Redesigning a minibinder against a putative galactitol-specific IIB component

The surface covered by this binder consisted of a helix, nearby loops and a little strand, carrying a mixture of nonpolar, polar and charged side chains. It belongs to the putative galactitol-specific IIB component of the PTS system from Clostridium tyrobutyricum. The structures and binding effects described here, however plausible, were computed and not measured.

Target sequence: MRQIKIITVCGSGVVSSTMVANKLKNQIEDEKGYQVEATEANPGQLEGIMSSGSYDFIVALTPVTQSYDIPIIDGIGYLTGFGEDEVMEEIYKVIDGLDSNN

Starting minibinder, 92 residues: SKKKLKELKKMVRKGLRILISLVREAEGDDEKINELLNELEEIIDKDDDLDFEEIIKTLEKLAEYADEEDAMILRSFLKTLKKEIEKAKKAQ

Folding the sequences together gives this model.
């Protein structure tokens, strides 16, 4: 079973990133059967987290100004509840691309 | 199509209430921001038939005055809204 490692990036004044990360993890596991590990970060932590580990993509709930070698997906639709399907479509495109590389 | 439009309006109303709550929590002490949020609330509370043009104008003003984090959220919502309106026009 393939494990998917994601980072959810949230600011200090936004709804709890833990709720969003858990909801997203459960939905991917339910719909696709992958195991998902979600790491929560703020923008200041992101550089350190990226240097110490390997991740498949980032879901941004706050501006991410740095460029990274992995995709950054706009997760705002998941935060507001409007546009969730589009967020999931982008996530699944990225995940499908991981399978093609292997 | 009438059923799809009704669902879109329901989703937009729900999303706007969450959006207003997020921005008010972060910047609600700013008089201009709070004024625009109140205006937005009046639009969604007053009319069963949502005025998308008025919503877009108000959200664009909010994004102009808001801090960067809130402006990103507002602009992302606007992008999705404009896309869904275009989809609805194409379905005619």
């Amino acid at each position: 079973m393939r494990q998917i490692k994601i980072i959810t990036v949230c600011g200090s004044g936004v709804v709890s990133s833990t709720m969003v990360a858990n909801k997203l993890k459960n939905q991917i596991e339910d719909e696709k059967g992958y195991q998902v590990e979600a790491t929560e970060a703020n923008p200041g932590q992101l550089e350190g987290i990226m240097s110490s580990g390997s991740y498949d993509f980032i879901v941004a709930l706050t501006p991410v100004t740095q460029s990274y070698d992995i995709p950054i997906i706009d997760g705002i639709g998941y935060l507001t509840g409007f546009g969730e399907d589009e967020v999931m479509e982008e996530i699944y495109k990225v995940i499908d691309g991981l399978d093609s590389n292997n | 199509s009438k059923k799809k439009l009704k669902e879109l309006k329901k989703m937009v109303r729900k999303g706007l209430r969450i959006l207003i709550s997020l921005v008010r929590e972060a910047e609600g002490d700013d008089e201009k921001i709070n004024e625009l949020l109140n205006e937005l609330e009046e639009i969604i509370d007053k009319d069963d038939d949502l005025d998308f043009e008025e919503i877009i104008k108000t959200l664009e003003k909010l994004a102009e005055y808001a801090d960067e984090e809130d402006a990103m959220i507002l602009r992302s919502f606007l992008k999705t809204l404009k896309k869904e309106i275009e989809k609805a026009k194409k379905a005619q």

The binder met the target with helices 1 and 4. Binder residues L8, M11, V12, F77, T80, L81 and E84 gathered around target F82, a loop residue, while other parts of helix 4 reached target P63, D74, I76 and E86. Each mutant was made from the working design, meaning the best so far, and compared with it. All replacements were in the binder.

The first mutant was G15A/S76A. G15, in helix 1, only grazed target T80 and F82, while S76, in helix 4, hydrogen-bonded to target D74 and rested against target I76. The mutant ranked far lower and could not be placed reliably on the target. Losing the serine hydroxyl or crowding the space beside the glycine could have been responsible.

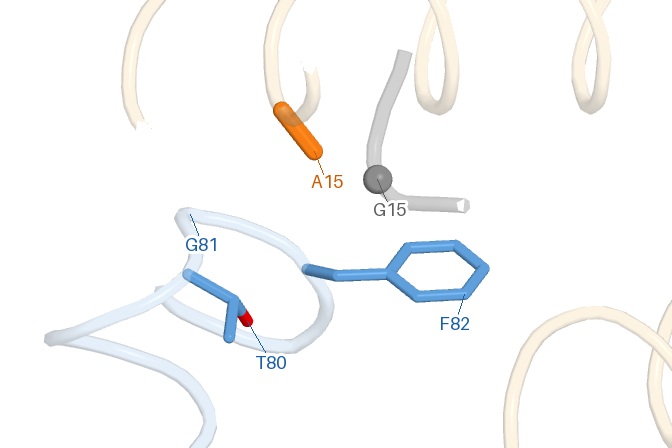
G15A near target T80, G81 and F82, with the old side chain gray, the new one orange and target residues blue. Only one of the repeated predictions is pictured each time, with dashes for its possible hydrogen bonds; the text goes by what most predictions agree on, which may be fewer bonds.

I18V/L22I changed the helix 1 residues that touched target T80 and L79, respectively. Predicted binding was about the same, and the replacements were not kept. Both new side chains retained those partners, suggesting that this patch accepts modest changes in aliphatic shape.

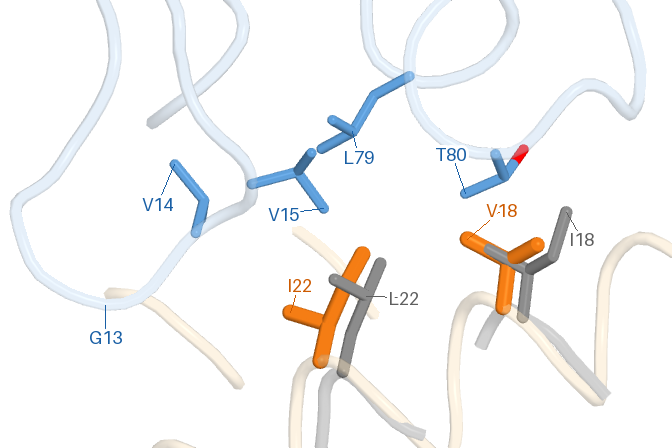
I18V/L22I with target V14, V15, L79 and T80.

In L81R/K83R, arginines replaced a helix 4 leucine that lay against target F82 and a lysine that formed a salt bridge with target E86. The pair was predicted to impair binding severely. No dependable bound arrangement emerged. A charge among the nonpolar groups around target F82 seemed the likelier cause, since K83R preserved the existing charge.

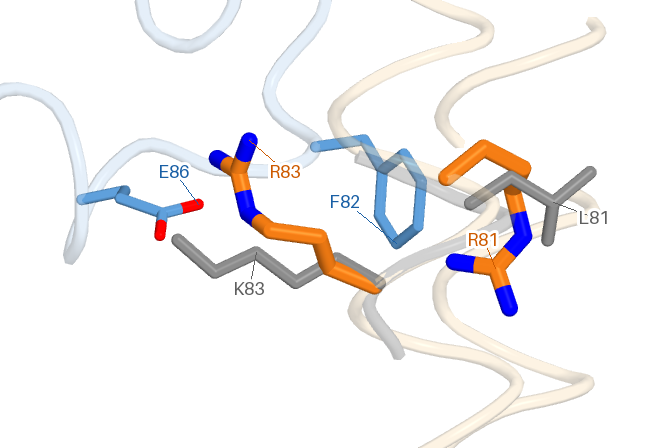
L81R/K83R, laid onto the working design's pose, with target F82 and E86.

S76N put a polar amide in place of the serine that bonded to target D74 beside I76. This mutant was expected to be a weaker binder, and its position on the target was uncertain. Asparagine can also donate hydrogen bonds, but its greater size and different geometry may not have suited the space.

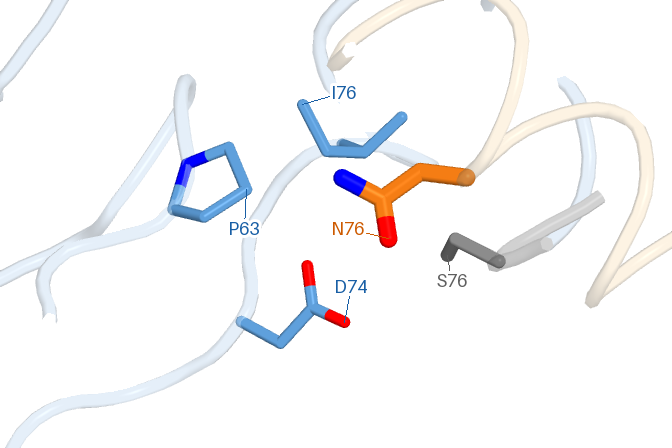
S76N with target P63, D74 and I76.

S76L offered the same target neighbours, D74 and I76, a nonpolar side chain. It ranked much lower, with no trustworthy model of the complex. Leucine cannot hydrogen-bond through its side chain, and it probably also crowded the aspartate and screened it from water.

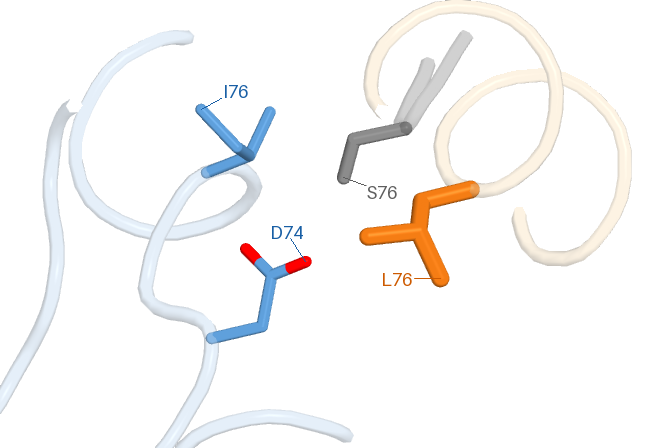
S76L beside target D74 and I76.

L22W placed a large aromatic group where the helix 1 leucine had met target L79. The replacement was predicted to impair binding and left the binder's placement unresolved. Since isoleucine had been tolerated here, bulk was a more plausible problem than nonpolar character.

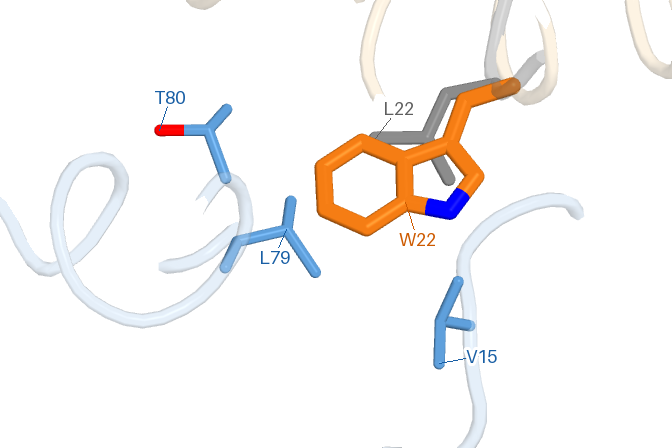
L22W, superimposed on the working design's pose, with target V15, L79 and T80.

V12H/M72L altered a helix 1 valine touching target F82 and a helix 4 methionine touching target P63. It ranked lower, and its new contacts could not be assigned with confidence. Histidine may have been too polar for its surroundings, or branched leucine may have fitted less well than flexible methionine.

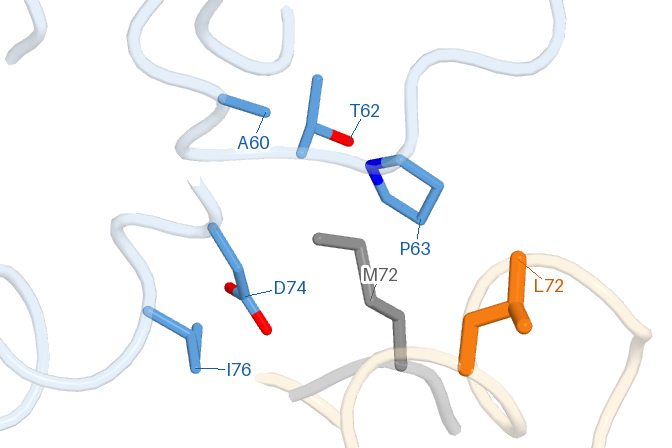
M72L with target A60, T62, P63, D74 and I76.

E68D/S76Q shortened a helix 4 glutamate that had no steady target partner and lengthened the residue bonded to target D74. A weaker binder was expected, and no clear binding mode was found. Glutamine may have been too long for the serine's site, although its effect was not separated from that of E68D.

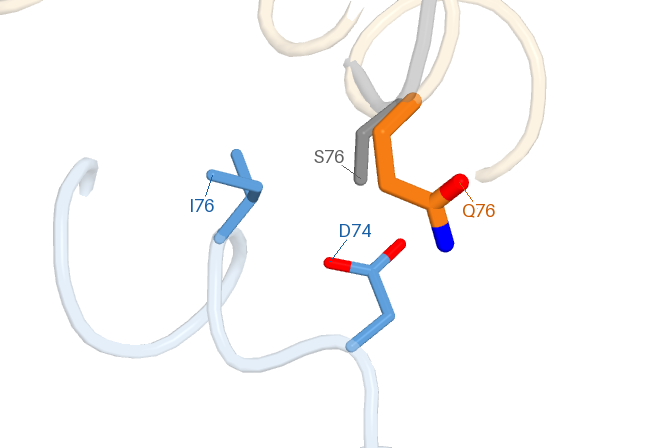
S76Q, overlaid on the working design's pose, with target D74 and I76.

F77Y added a hydroxyl to the helix 4 ring that sat against target T80 and F82. The mutant ranked lower and lacked a reliable pose. A buried hydroxyl needs a hydrogen-bond partner to repay the loss of water, and this one may have found none.

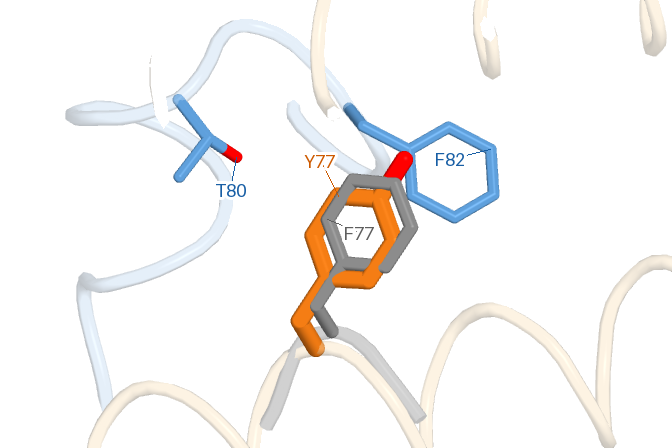
F77Y with target T80 and F82.

M72F exchanged the methionine on target P63 for an aromatic ring. It was predicted to improve binding greatly and became the working design. F72 contacted target A60, L61, T62, P63 and I76, while binder E68 gained contact with target P63 and binder E69 with target G11. The broad, rigid ring probably filled a hollow between the target's loop and helix that methionine had only partly occupied.

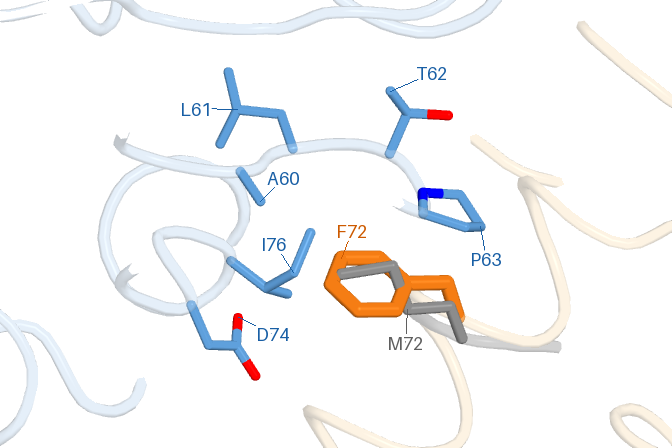
M72F among target A60, L61, T62, P63, D74 and I76.

With F72 in place, E68Y/I73Y replaced the glutamate on target P63 and a helix 4 isoleucine touching target I76 and L79. This mutant ranked lower. The tyrosines kept those partners and Y68 also reached target T65, but binder F72 lost target L61 and binder E69 lost target G11. The added bulk may have nudged neighbouring residues out of position.

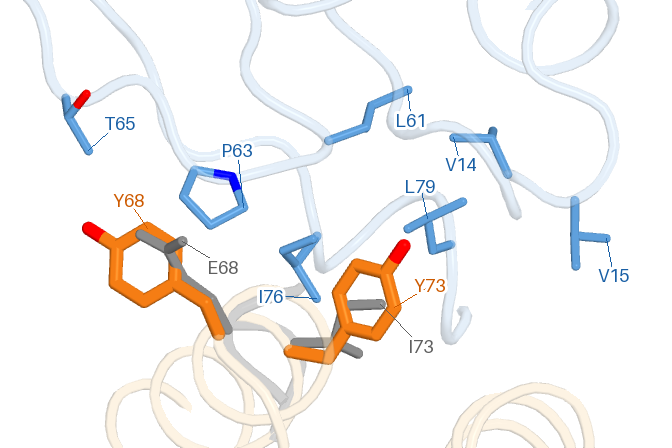
E68Y/I73Y with target L61, P63, T65, I76 and L79.

A26T/F72L changed a helix 1 alanine without a steady target contact, along with the ring lying between target residues A60 to P63 and I76. The result was expected to be a far weaker binder. No convincing complex was obtained. Loss of the ring's broad contact was the likely reason, though A26T could have contributed.

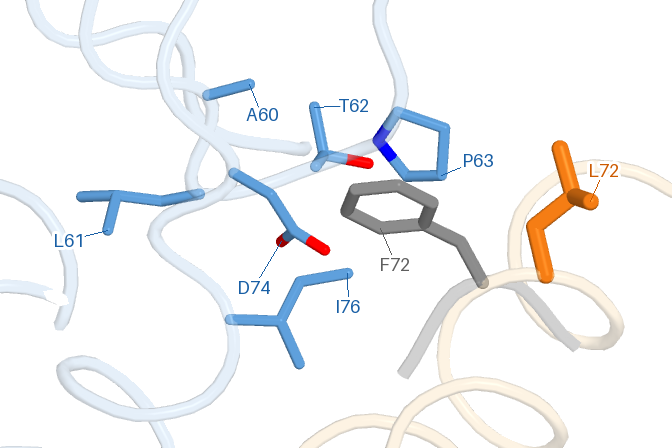
F72L with target A60, L61, T62, P63 and I76.

K83R, now on its own, replaced the lysine paired with target E86. The ranking was essentially unchanged, and lysine stayed. Arginine still touched E86, though without the salt bridge. This tolerance pointed to L81R as the main problem in L81R/K83R, although that mutant had been made before F72 was present.

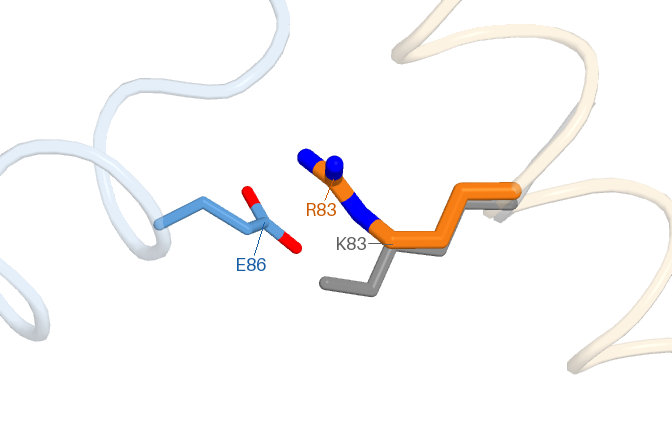
K83R beside target E86.

L22D/F72L put an acid at the leucine touching target L79 and removed the ring beside target P63 and I76. Binding was predicted to be greatly impaired, and the binder had no well-defined placement. A charge facing a nonpolar residue and a poorly filled hollow were both plausible causes.

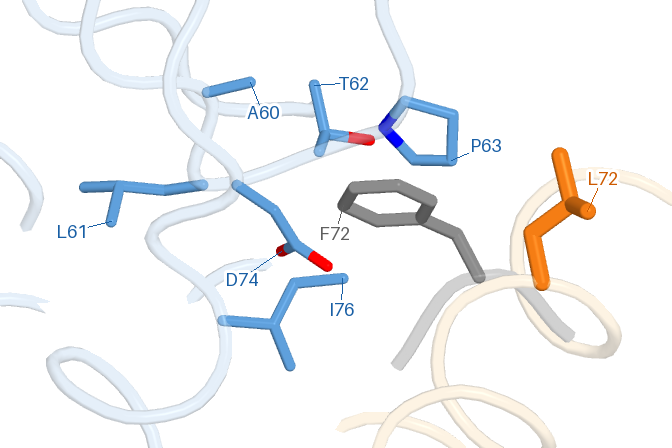
The F72L replacement of L22D/F72L, with target A60, L61, T62, P63 and I76.

K87F replaced a helix 4 lysine that only brushed target E86. The mutant ranked about level with the working design and was not adopted. F87 found no lasting partner, probably because it lay at the rim of the interface. Binder E69 gained a hydrogen bond to the backbone of target G13, a distant change that the local contacts did not explain.

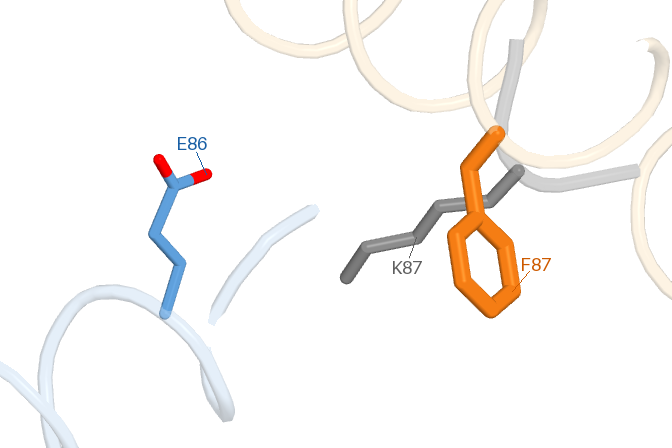
K87F near target E86.

E69Y/I73Y placed tyrosines at the glutamate touching target G11 and the isoleucine touching target I76 and L79. It ranked far lower. Y69 lay against target P63, while Y73 kept target I76 and hydrogen-bonded to the backbone of target L61. Binder F72, however, lost target A60 and L61. Both mutants containing I73Y thus disturbed F72, suggesting that new contacts did not make up for unseating that ring.

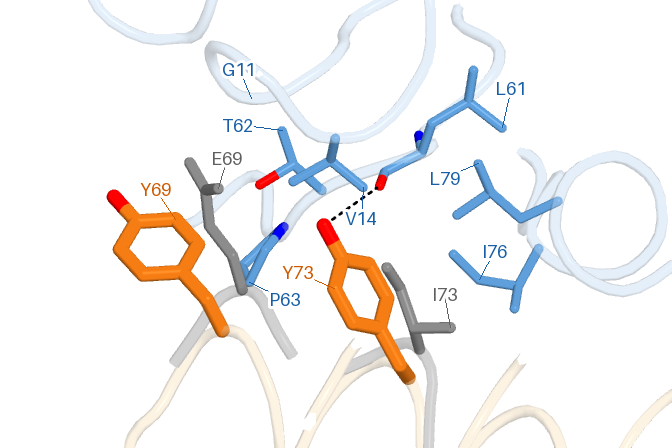
E69Y/I73Y with target G11, L61, P63, I76 and L79.

M11A/E84K changed two residues that touched target F82, one in helix 1 and one in helix 4; the glutamate also sat near the like charge of target E86. The mutant was expected to be a stronger binder and became the working design. Both new residues still touched F82, and K84 formed salt bridges with target D85 and E86. Turning repulsion into attraction was a plausible explanation, but neither replacement was tested alone.

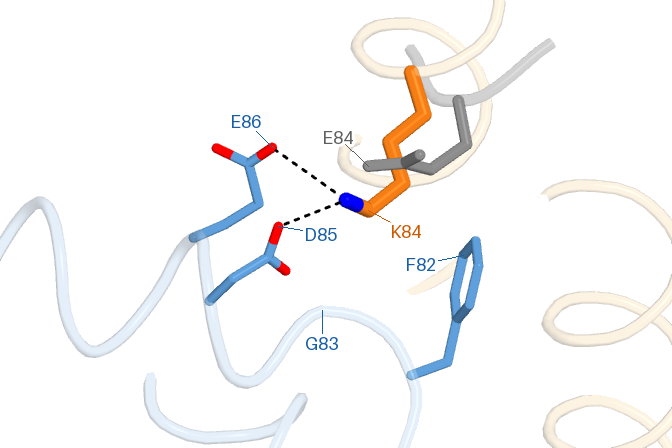
E84K with target F82, G83, D85 and E86.

L81F/K84P replaced the leucine against target F82 and the new lysine bridging to target D85 and E86. The pair was predicted to impair binding sharply. F81 still touched target F82, but P84 had no steady contact, and binder K87 lost a salt bridge it had made to target E86 in the working design. Proline removed the charge and may have distorted helix 4; any cost of the larger F81 could not be separated out.

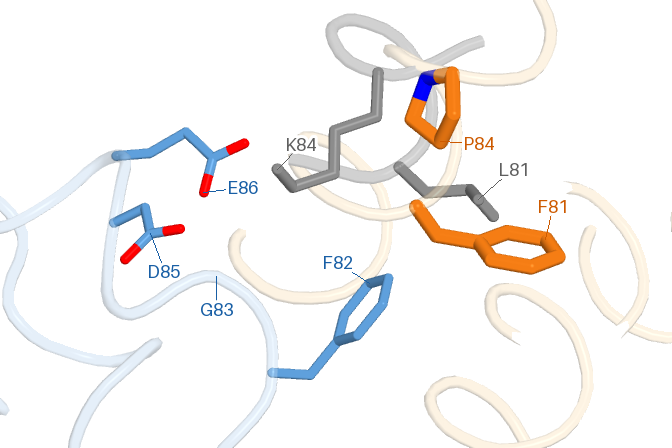
L81F/K84P with target F82, G83, D85 and E86.

A26V/S76K enlarged an alanine that just reached target G13 and the serine bonded to target D74. It ranked much lower. V26 made no steady contact, and K76 touched target D74 and I76 without forming a salt bridge. Binder E68 lost target P63, binder F72 lost target A60, and binder K87 lost its bridge to target E86. Despite its complementary charge, lysine was probably too long for this close approach.

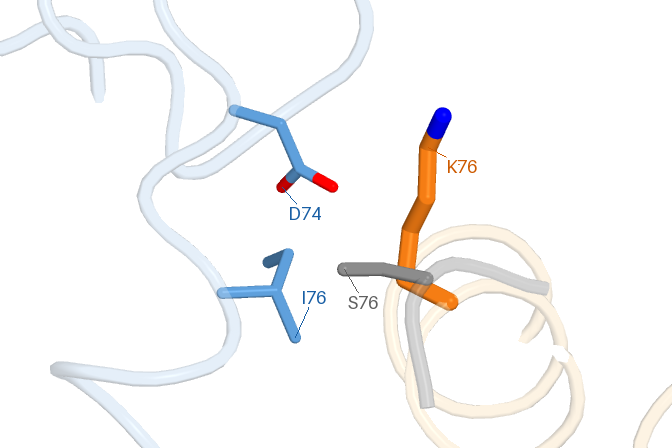
S76K with target D74 and I76.

The best design overall carried M11A/M72F/E84K. It ranked far higher than the starting design, and its interface was predicted with confidence.

Final sequence: SKKKLKELKKAVRKGLRILISLVREAEGDDEKINELLNELEEIIDKDDDLDFEEIIKTLEKLAEYADEEDAFILRSFLKTLKKKIEKAKKAQ

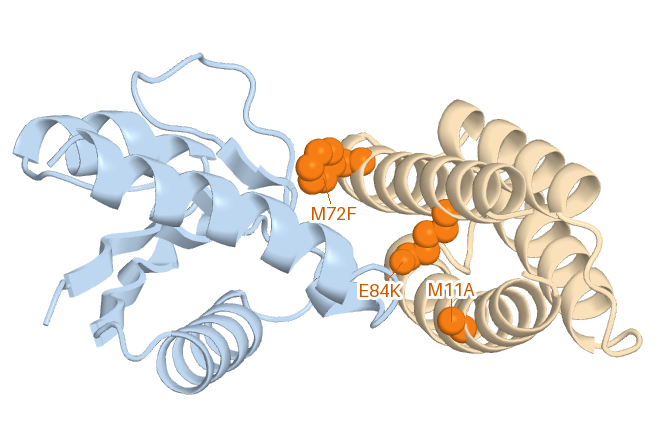
The final complex, with the target pale blue, the binder pale orange and the side chains of M11A/M72F/E84K as orange spheres.

Against this target, the predictions favored phenylalanine at binder position 72, spanning target A60 to P63 and I76. Nearby, they favored keeping I73 against target V14, I76 and L79, E68 on target P63, and E69 hydrogen-bonded to the backbone of target S12 and G13; pairs of tyrosines here ranked lower. At position 76 they favored a small hydrogen-bond donor for target D74, as every mutant lacking that serine fell in rank.

Around target F82, the favored binder offered a largely nonpolar cradle of L8, A11, V12, F77, T80 and L81, with medium-sized aliphatic residues at 18 and 22 covering target T80 and L79. Lysines at 83, 84 and 87 faced the acidic patch of target D85 and E86, although positions 83 and 87 each tolerated a replacement. The predictions argued against polar or charged additions to the cradle, a bulky ring at 22, proline within helix 4, and anything that displaced F72.